# Worked Problems at a Toxin Surface: A Nanobody Against a YafQ Family Toxin

The target is a YafQ family toxin from Actinomycetota, the toxin half of a type II toxin-antitoxin system, in which a partner protein normally holds the toxin in check. The sequence shown may be one domain of it.

Target sequence: MLLPEYTPAFARDIKKLQKKRVNLEHLKSVTELILENSPDSMEELRRRHRMHTLKGNWAGAKECHVANAGDWLLIWRTSKTHAYFLRTGTHDDLF

The binder is a nanobody, a single antibody domain that reaches its target mainly through three loops, CDR1, CDR2 and CDR3. Its residues are numbered straight along the chain, not by an antibody scheme.

Starting binder sequence: EVQLVESGGGLVQAGGSLRLFCAASGFTLSDYQMAWLRQAPGKRREWVALIQTSGSTGYADSVKDRFTISRDNAKNTVSLQMNSLKPEDTAIYFCARYKDFFIDLWGQGTQVTVSS

A model of the two together, with the target as the first chain:
Amino acid sequence: MLLPEYTPAFARDIKKLQKKRVNLEHLKSVTELILENSPDSMEELRRRHRMHTLKGNWAGAKECHVANAGDWLLIWRTSKTHAYFLRTGTHDDLF
Amino acid sequence: EVQLVESGGGLVQAGGSLRLFCAASGFTLSDYQMAWLRQAPGKRREWVALIQTSGSTGYADSVKDRFTISRDNAKNTVSLQMNSLKPEDTAIYFCARYKDFFIDLWGQGTQVTVSS
Repeated sequence: MLLPEYTPAFARDIKKLQKKRVNLEHLKSVTELILENSPDSMEELRRRHRMHTLKGNWAGAKECHVANAGDWLLIWRTSKTHAYFLRTGTHDDLF
Repeated sequence: EVQLVESGGGLVQAGGSLRLFCAASGFTLSDYQMAWLRQAPGKRREWVALIQTSGSTGYADSVKDRFTISRDNAKNTVSLQMNSLKPEDTAIYFCARYKDFFIDLWGQGTQVTVSS
């Protein structure tokens, strides 16, 4: 299991979602899969959340879709020991 | 009123063991990601152990295989079993609650002192 770093940018994105009264349970579940970092959790991220590696300014970071419906993304990076949660929100908010 | 209260700290010789307890009141502890952090004299507060709502656990490299975080839902407590203690483990240990990715509640801390 990886150690979480909820970065300042991620924290600001969470506050925006809280102000909109967005239910964060899907996001919590996805972050738990990322922290687990097992073969099974990674397969779930690929299959259910369309996880992929970003390019360009985000090179080395991963992105997934938080829920089945809607435009809700999560961007993170990992090291051997940590998952760094970078941003969450819509495509327009992040790109 | 929501509250976390740590207990179980004390003086122990190197190689010894201690068990810390964190009692939650005013909320159901198992609904939240919970953590133990510590602060040694002159150092920043550092992450020690984490338990997710699912019950999955994580540890800092410095304590892995020596410390065990666990949760007792019936008693509404989280605990930290600390084995093979080293002088470097000397710190104030804090229990913390995460709410929506933020620590929003801290305990007062409990002192652990490991003598050589």

The structures and outcomes below all come from a prediction model, not from measurement, and real binding may differ.

The site on the target is a mixed surface. Helical residues Phe10, Ile14, Leu24, Leu27 and Leu35 make it greasy, while Gln18, Lys28, Thr31, Glu32 and Glu36 add polar and charged spots. The chain's beginning, Met1 to Pro4, and Tyr6 complete it. In the starting binder, Phe101 of CDR3 sits on the greasy helical patch, Asp100 beside it meets Gln18, Leu24 and Lys28, and CDR2 lies near Met1, Glu32 and Glu36.

## Candidate S56N

Q: Ser56, in CDR2, hydrogen-bonds to the target's Glu36. Asparagine is also polar but larger. What does the replacement S56N do?

A: The candidate is predicted to bind more weakly, so the starting binder remains the running best. Asn56 has no placement the model is sure of, and the bond to Glu36 cannot be counted on. The likely reason is size: polarity alone does not make up for the extra bulk.

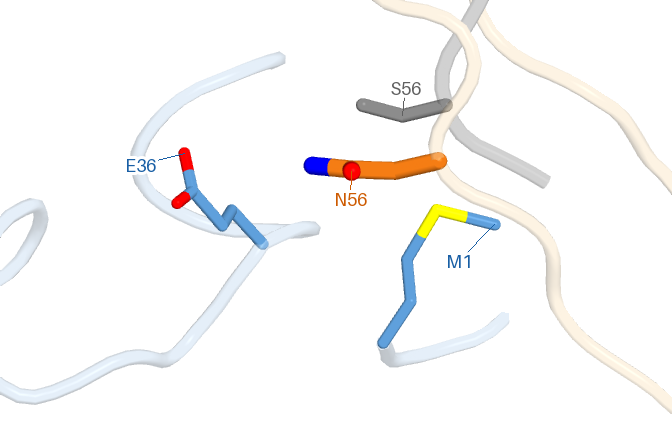
Close-up of S56N, with the old side chain gray, the new one orange, and the target's Met1 and Glu36 blue. Only one of the repeated predictions is pictured each time, with dashes for its possible hydrogen bonds; the description keeps to bonds found in a majority of the models.

## Candidate F102H

Q: Phe102, in CDR3, rests against the target's Ala11, Ile14 and Lys15. F102H exchanges a greasy ring for a more polar one. Is the running best improved?

A: Yes: it is predicted to bind more tightly, and F102H is carried forward. Yet His102 keeps no lasting contact with the target, and Asp100 loses its salt bridge with Lys28. The one gain is a hydrogen bond from the backbone of the binder's Asp31 to Lys28. These contacts do not clearly explain the result.

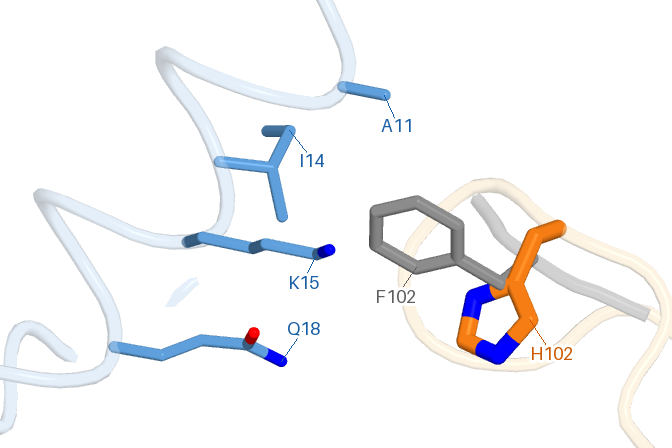
Close-up of F102H, with the target's Ala11, Ile14, Lys15 and Gln18 drawn.

## Candidate S56V

Q: Ser56 still hydrogen-bonds to Glu36 in the running best. Valine is compact but has no polar group. How does S56V fare?

A: Weaker binding is predicted, and the replacement is dropped. Val56 lies against Met1 and Glu36, but the hydrogen bond is gone. A nonpolar side chain probably cannot repay what serine's hydroxyl offers a charged glutamate.

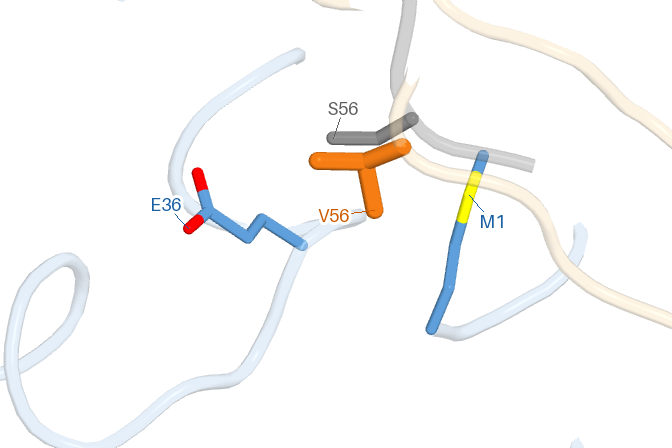
Close-up of S56V, with the target's Met1 and Glu36 drawn.

## Candidate F101V

Q: Phe101, in CDR3, touches Tyr6, Phe10, Ile14, Leu24, Leu27, Lys28 and Thr31 of the target. F101V keeps the side chain greasy but makes it much smaller. What follows?

A: The candidate is predicted to bind far more weakly, and the running best stands. The model no longer places residue 101 with confidence. Valine is probably too small to fill the space the aromatic ring occupied.

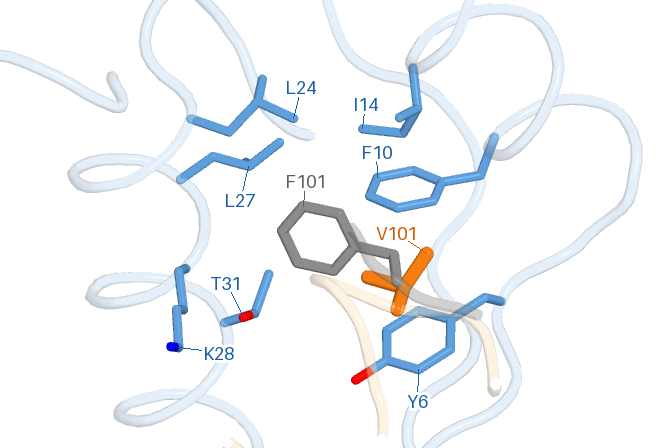
Close-up of F101V, laid onto the earlier design's pose, with the target's Tyr6, Phe10, Ile14, Leu24, Leu27, Lys28 and Thr31 drawn.

## Candidate T53L

Q: Thr53, in CDR2, hydrogen-bonds to the target's Glu32. What happens when T53L puts a larger, nonpolar side chain there?

A: Binding is predicted to be weaker, so threonine stays. Leu53 only grazes Glu32, and two bonds elsewhere vanish: Asp31's backbone to Lys28, and Ser56 to Glu36. Leucine has no polar group to offer the charged Glu32, which is the likeliest cause.

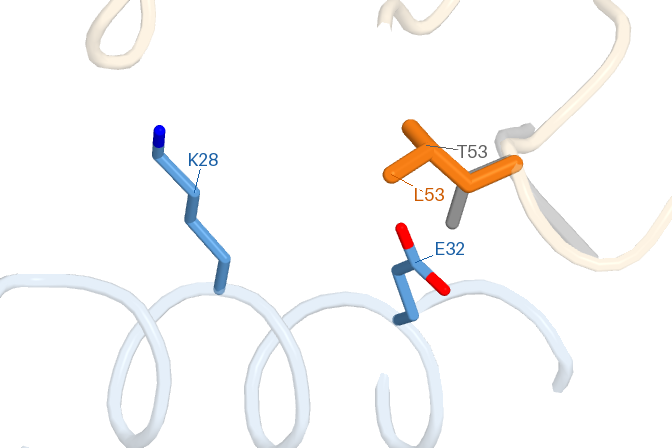
Close-up of T53L, with the target's Lys28 and Glu32 drawn.

## Candidate F101M

Q: Phe101 still covers the patch from Tyr6 to Thr31. Methionine is long, flexible and greasy, but not aromatic. Can F101M stand in?

A: The model expects much weaker binding, and the running best is unchanged. Met101 has no reliable position against the target. Greasiness and length seem not to be enough here, which suggests that the flat, rigid ring matters.

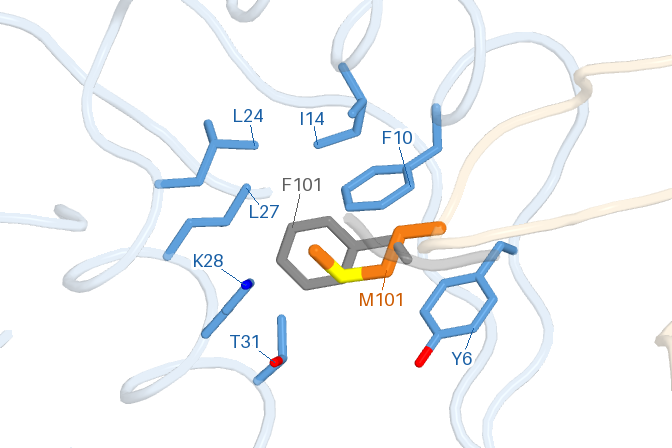
Close-up of F101M, with the target's Tyr6, Phe10, Ile14, Leu24, Leu27, Lys28 and Thr31 drawn.

## Candidate G58L

Q: Gly58, in CDR2, has no side chain and comes only marginally close to the target's Met1 and Leu3. Both are greasy. Does G58L gain from them?

A: Far weaker binding is predicted, and glycine is kept. Leu58 settles into no trustworthy contact. There is probably too little room for a bulky side chain at this point.

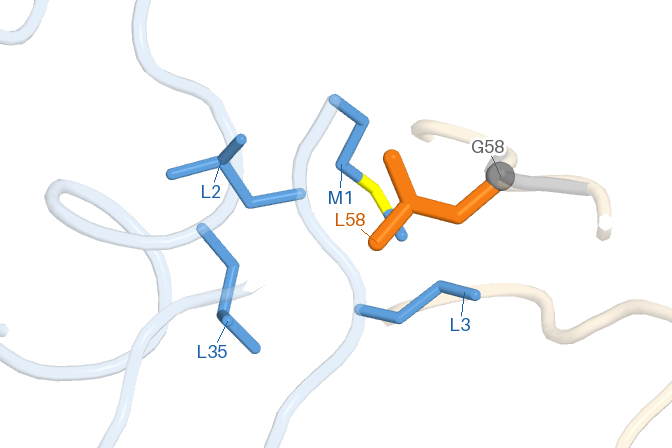
Close-up of G58L, laid onto the earlier design's pose, with the target's Met1, Leu2, Leu3 and Leu35 drawn.

## Candidate G58P

Q: At the same glycine, lightly touching Met1 and Leu3, G58P adds a compact, rigid ring. What is the effect?

A: This candidate, too, is predicted to bind far more weakly, and the running best holds. Pro58 is not placed with confidence. Proline adds bulk and also stiffens the backbone, and either could be to blame.

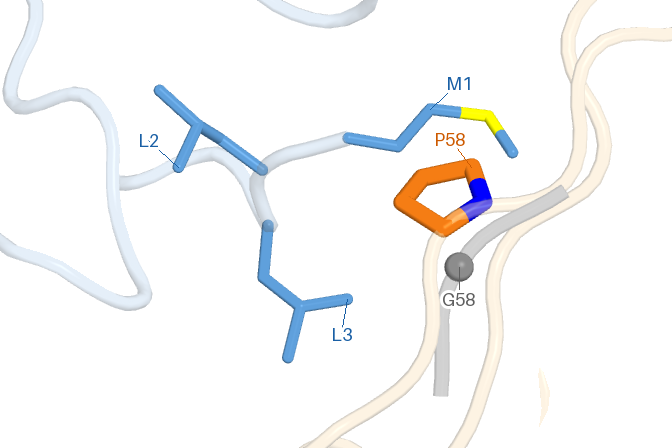
Close-up of G58P, with the target's Met1, Leu2 and Leu3 drawn.

## Candidate T53I

Q: Thr53 hydrogen-bonds to Glu32. Isoleucine is branched like threonine but lacks the hydroxyl. What does T53I show?

A: It is predicted to bind more weakly and is set aside. Ile53 makes only slight contact with Glu32. Asp100 regains its salt bridge with Lys28, but Asp31's backbone bond to that lysine is lost. With a similar branched shape in place, the missing hydroxyl is the probable cause.

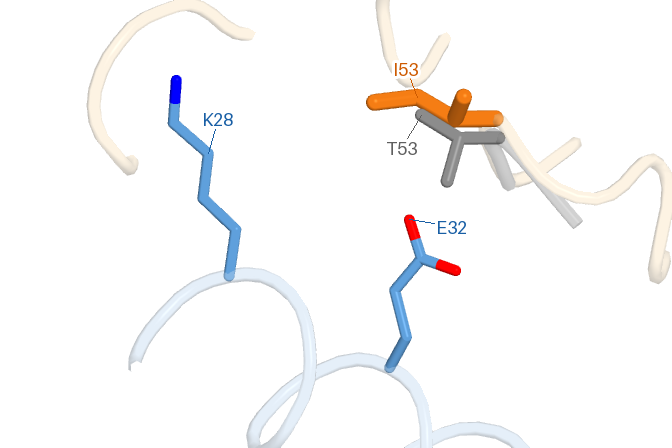
Close-up of T53I, with the target's Lys28 and Glu32 drawn.

## Candidate D100G

Q: Asp100, in CDR3, hydrogen-bonds to the target's Gln18 and lies against Leu24. D100G removes the side chain altogether. How much does that matter?

A: A great deal: binding is predicted to be far weaker, and aspartate remains. Gly100 has no dependable contact with the target. Without a side chain it cannot replace aspartate's polar link to Gln18, and glycine may also loosen the loop.

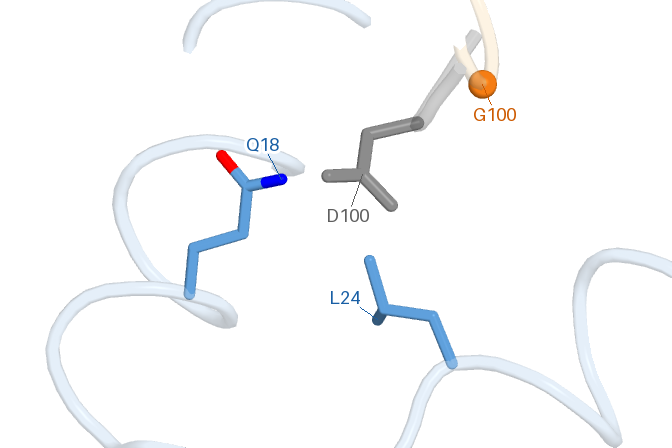
Close-up of D100G, with the target's Gln18 and Leu24 drawn.

## Candidate F101Y

Q: F101Y keeps the aromatic ring that lies among Tyr6, Phe10, Ile14, Leu24, Leu27, Lys28 and Thr31, and adds a hydroxyl. Does the addition help?

A: The candidate is predicted to bind more weakly, so phenylalanine stays. Tyr101 keeps most of the packing but loses Leu24. It also gains hydrogen bonds to Thr31 and to the backbone of Leu27 and Lys28. Those bonds apparently do not cover the cost of placing a polar group in a largely greasy patch.

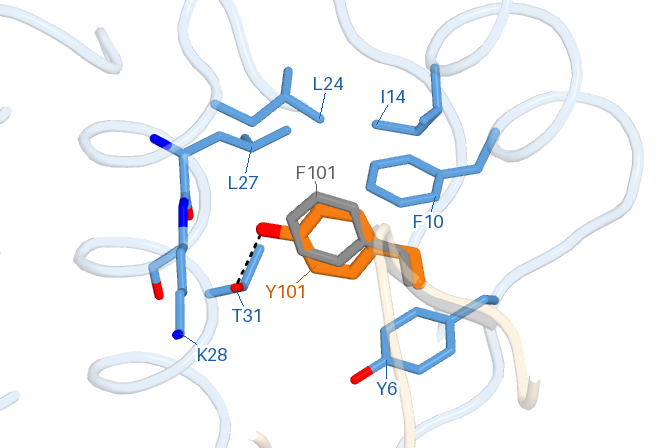
Close-up of F101Y, with the target's Tyr6, Phe10, Ile14, Leu24, Leu27, Lys28 and Thr31 drawn.

## Candidate Q52L

Q: Gln52, in CDR2, lies against Met1, Glu32 and Leu35, and its side chain hydrogen-bonds to the backbone of Glu32. Q52L gives up that bond for a greasy side chain. Is it a fair trade?

A: The candidate is predicted to bind far more tightly and becomes the running best. Leu52 touches the same three residues. Glu32 now receives hydrogen bonds from the binder's Gln33 and from the backbones of Thr53 and Ser54. A nonpolar side chain probably suits Met1 and Leu35 better, while neighbors satisfy Glu32.

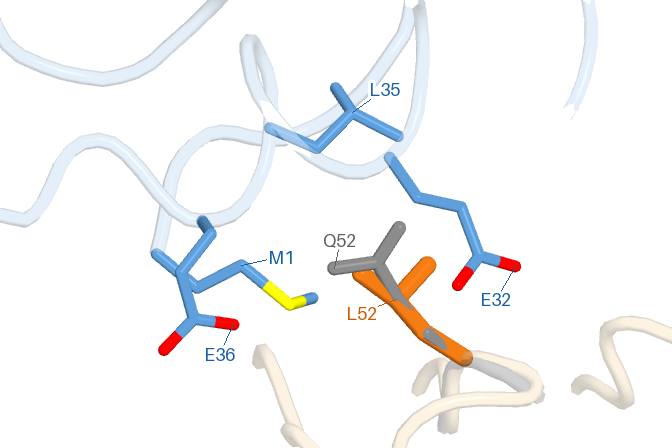
Close-up of Q52L, with the target's Met1, Glu32, Leu35 and Glu36 drawn.

## Candidate Y98R

Q: Tyr98, in CDR3, packs against the target's Tyr6. Arginine is long and positively charged. What does Y98R do to the running best?

A: Weaker binding is predicted, and the replacement is rejected. Arg98 still lies on Tyr6, but Asp31's backbone bond to Lys28 and Phe101's contact with Leu24 disappear. One aromatic ring against another is probably the better match.

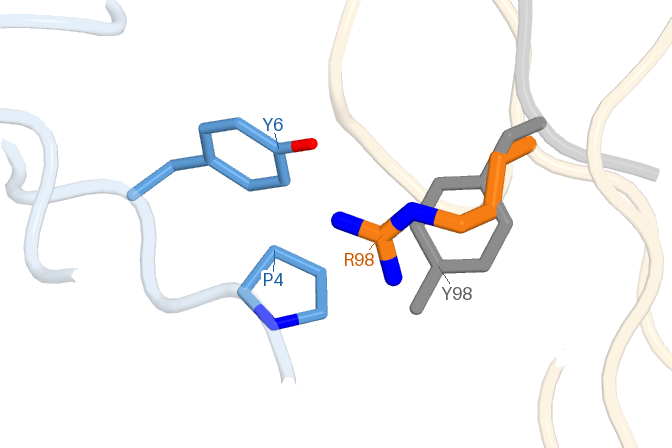
Close-up of Y98R, with the target's Pro4 and Tyr6 drawn.

## Candidate D31I

Q: Asp31, in CDR1, reaches the target's Lys28 through its backbone, not its side chain. D31I removes the negative charge. Does that matter?

A: Hardly: it is predicted to bind about as tightly as the running best, which stays in place. Ile31 makes the same backbone hydrogen bond to Lys28. Since that bond does not depend on the side chain, little change is understandable.

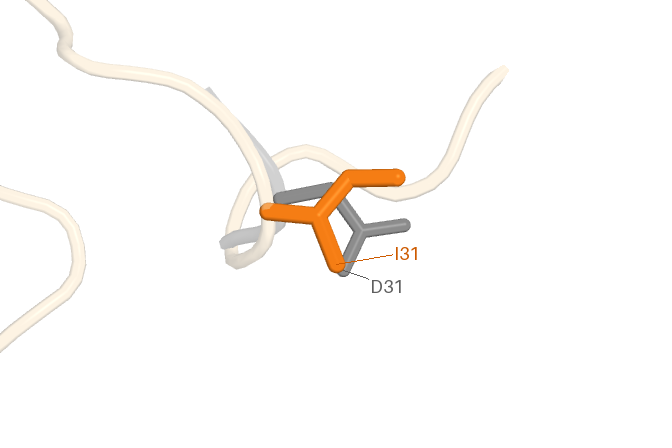
Close-up of D31I, with no target residue near enough to be drawn.

## Candidate T53S

Q: Thr53 now bonds to Glu32 through both backbone and side chain, and packs on it too. Serine keeps the hydroxyl but drops a methyl group. What changes with T53S?

A: Predicted binding is essentially unchanged, so the running best is not replaced. Ser53 keeps both hydrogen bonds and loses only the packing. The hydroxyl appears to matter more than the methyl.

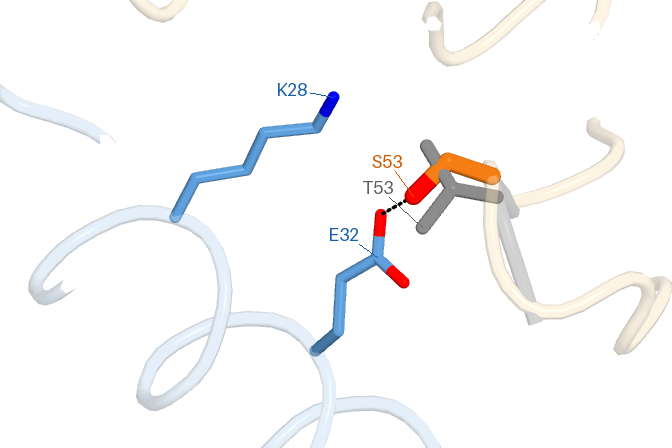
Close-up of T53S, with the target's Lys28 and Glu32 drawn.

## Candidate T53W

Q: T53W places a large aromatic ring where Thr53 makes its two bonds to Glu32. Can the extra surface pay its way?

A: The model predicts weaker binding, and threonine is retained. Trp53 packs on Lys28 and Glu32 and keeps the backbone bond, but the side-chain bond is lost. Ser54 gains a bond to Glu32, while Phe101 loses Leu24. The added contact seems a poor substitute for a small hydroxyl.

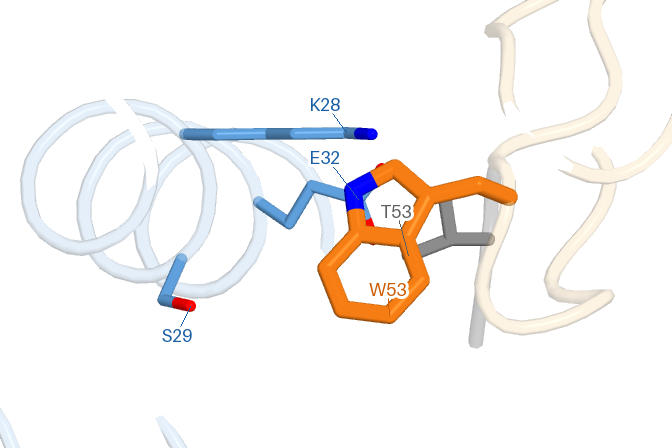
Close-up of T53W, with the target's Lys28, Ser29 and Glu32 drawn.

## Candidate F101G

Q: Phe101 touches seven target residues, from Tyr6 to Thr31. F101G takes the whole side chain away. What is left?

A: Very little, and binding is predicted to be far weaker, so the running best stands. Gly101 only skims Tyr6 and Phe10. The greasy patch has probably lost its main partner.

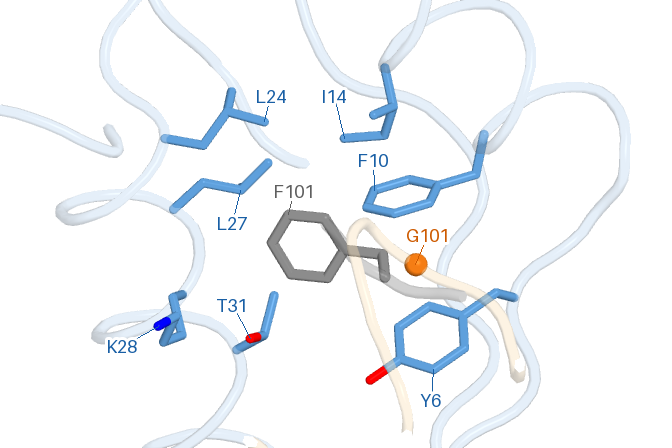
Close-up of F101G, with the target's Tyr6, Phe10, Ile14, Leu24, Leu27, Lys28 and Thr31 drawn.

## Candidate Q33M

Q: Gln33, in CDR1, hydrogen-bonds to the target's Tyr6 and Glu32. Q33M swaps this polar side chain for a flexible, greasy one. Is the loss of two bonds affordable?

A: It appears so: the candidate is predicted to bind more tightly and becomes the running best. Met33 packs on Glu32 and Leu35, and the binder's Leu52 gains contact with Glu36, though Ser54's backbone bond to Glu32 is lost. Greasy contact with Leu35 is the likely benefit.

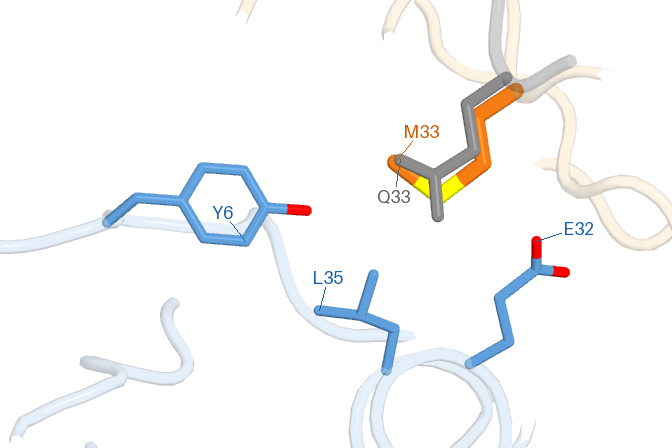
Close-up of Q33M, with the target's Tyr6, Glu32 and Leu35 drawn.

## Candidate D100R

Q: Asp100 hydrogen-bonds to Gln18 in the running best. D100R reverses the charge and lengthens the side chain. What is the result?

A: Binding is predicted to be far weaker, and aspartate is kept. Arg100 scarcely meets Gln18, Met33 no longer packs on Glu32, and Phe101 loses Leu24. A long positive side chain probably fits badly here, with Lys28 also positive and close by.

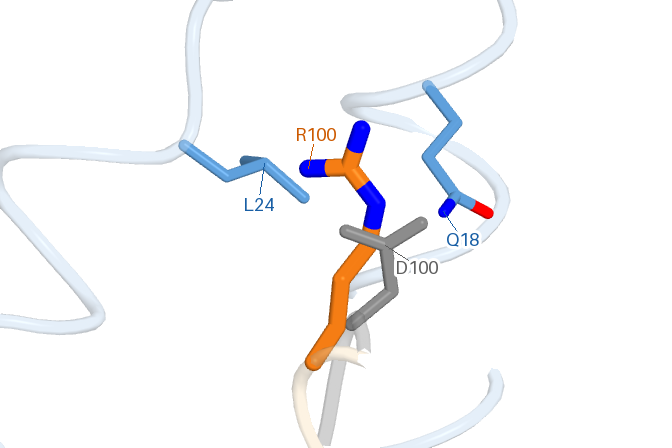
Close-up of D100R, with the target's Gln18 and Leu24 drawn.

## The best design

The overall best is the running best set by Q33M, which also carries F102H and Q52L. It is predicted to bind far more tightly than the starting binder.

Final binder sequence: EVQLVESGGGLVQAGGSLRLFCAASGFTLSDYMMAWLRQAPGKRREWVALILTSGSTGYADSVKDRFTISRDNAKNTVSLQMNSLKPEDTAIYFCARYKDFHIDLWGQGTQVTVSS

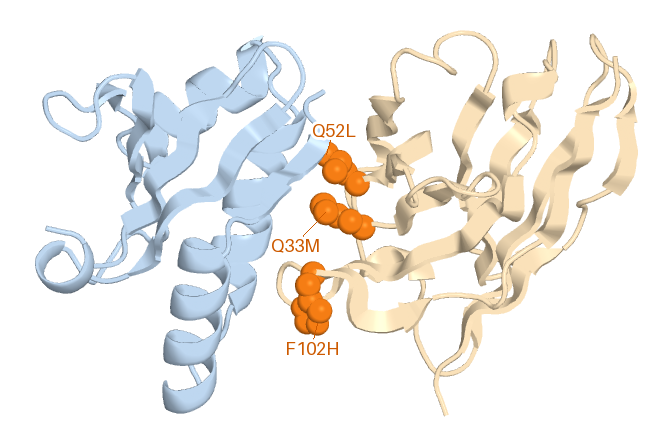
The whole final complex, with the target pale blue, the binder pale orange, and the side chains that differ from the start shown as orange spheres.

## What this target wants from a binder

The predictions favor a large, purely greasy aromatic ring at position 101, over the patch formed by Phe10, Ile14, Leu24 and Leu27. Smaller or non-aromatic side chains fare far worse there, and even an added hydroxyl costs something. Beside it, position 100 favors aspartate, which meets Gln18; neither removing the side chain nor reversing its charge is tolerated. At position 98, tyrosine against the target's Tyr6 is favored over arginine, the only alternative tried.

CDR2 needs finer matching. Position 53 wants a small side chain with a hydroxyl for Glu32: threonine and serine are about equal, while leucine, isoleucine and tryptophan are weaker. Position 56 favors serine near Glu36, since both a larger polar side chain and a nonpolar one do worse. Position 58 should stay glycine, as neither leucine nor proline is accepted.

Near Met1 and Leu35, greasy side chains are favored: leucine at 52 and then methionine at 33. The methionine was tried only with that leucine in place, so its benefit may depend on it. Histidine at 102 is also favored over phenylalanine, for reasons the contacts leave open. At position 31 the side chain seems to matter little, because the backbone makes the bond to Lys28.

The main things to avoid are bulk where CDR2 runs close to the target, greasy side chains in place of the hydroxyls that face Glu32 and Glu36, and any shrinking of the ring at 101.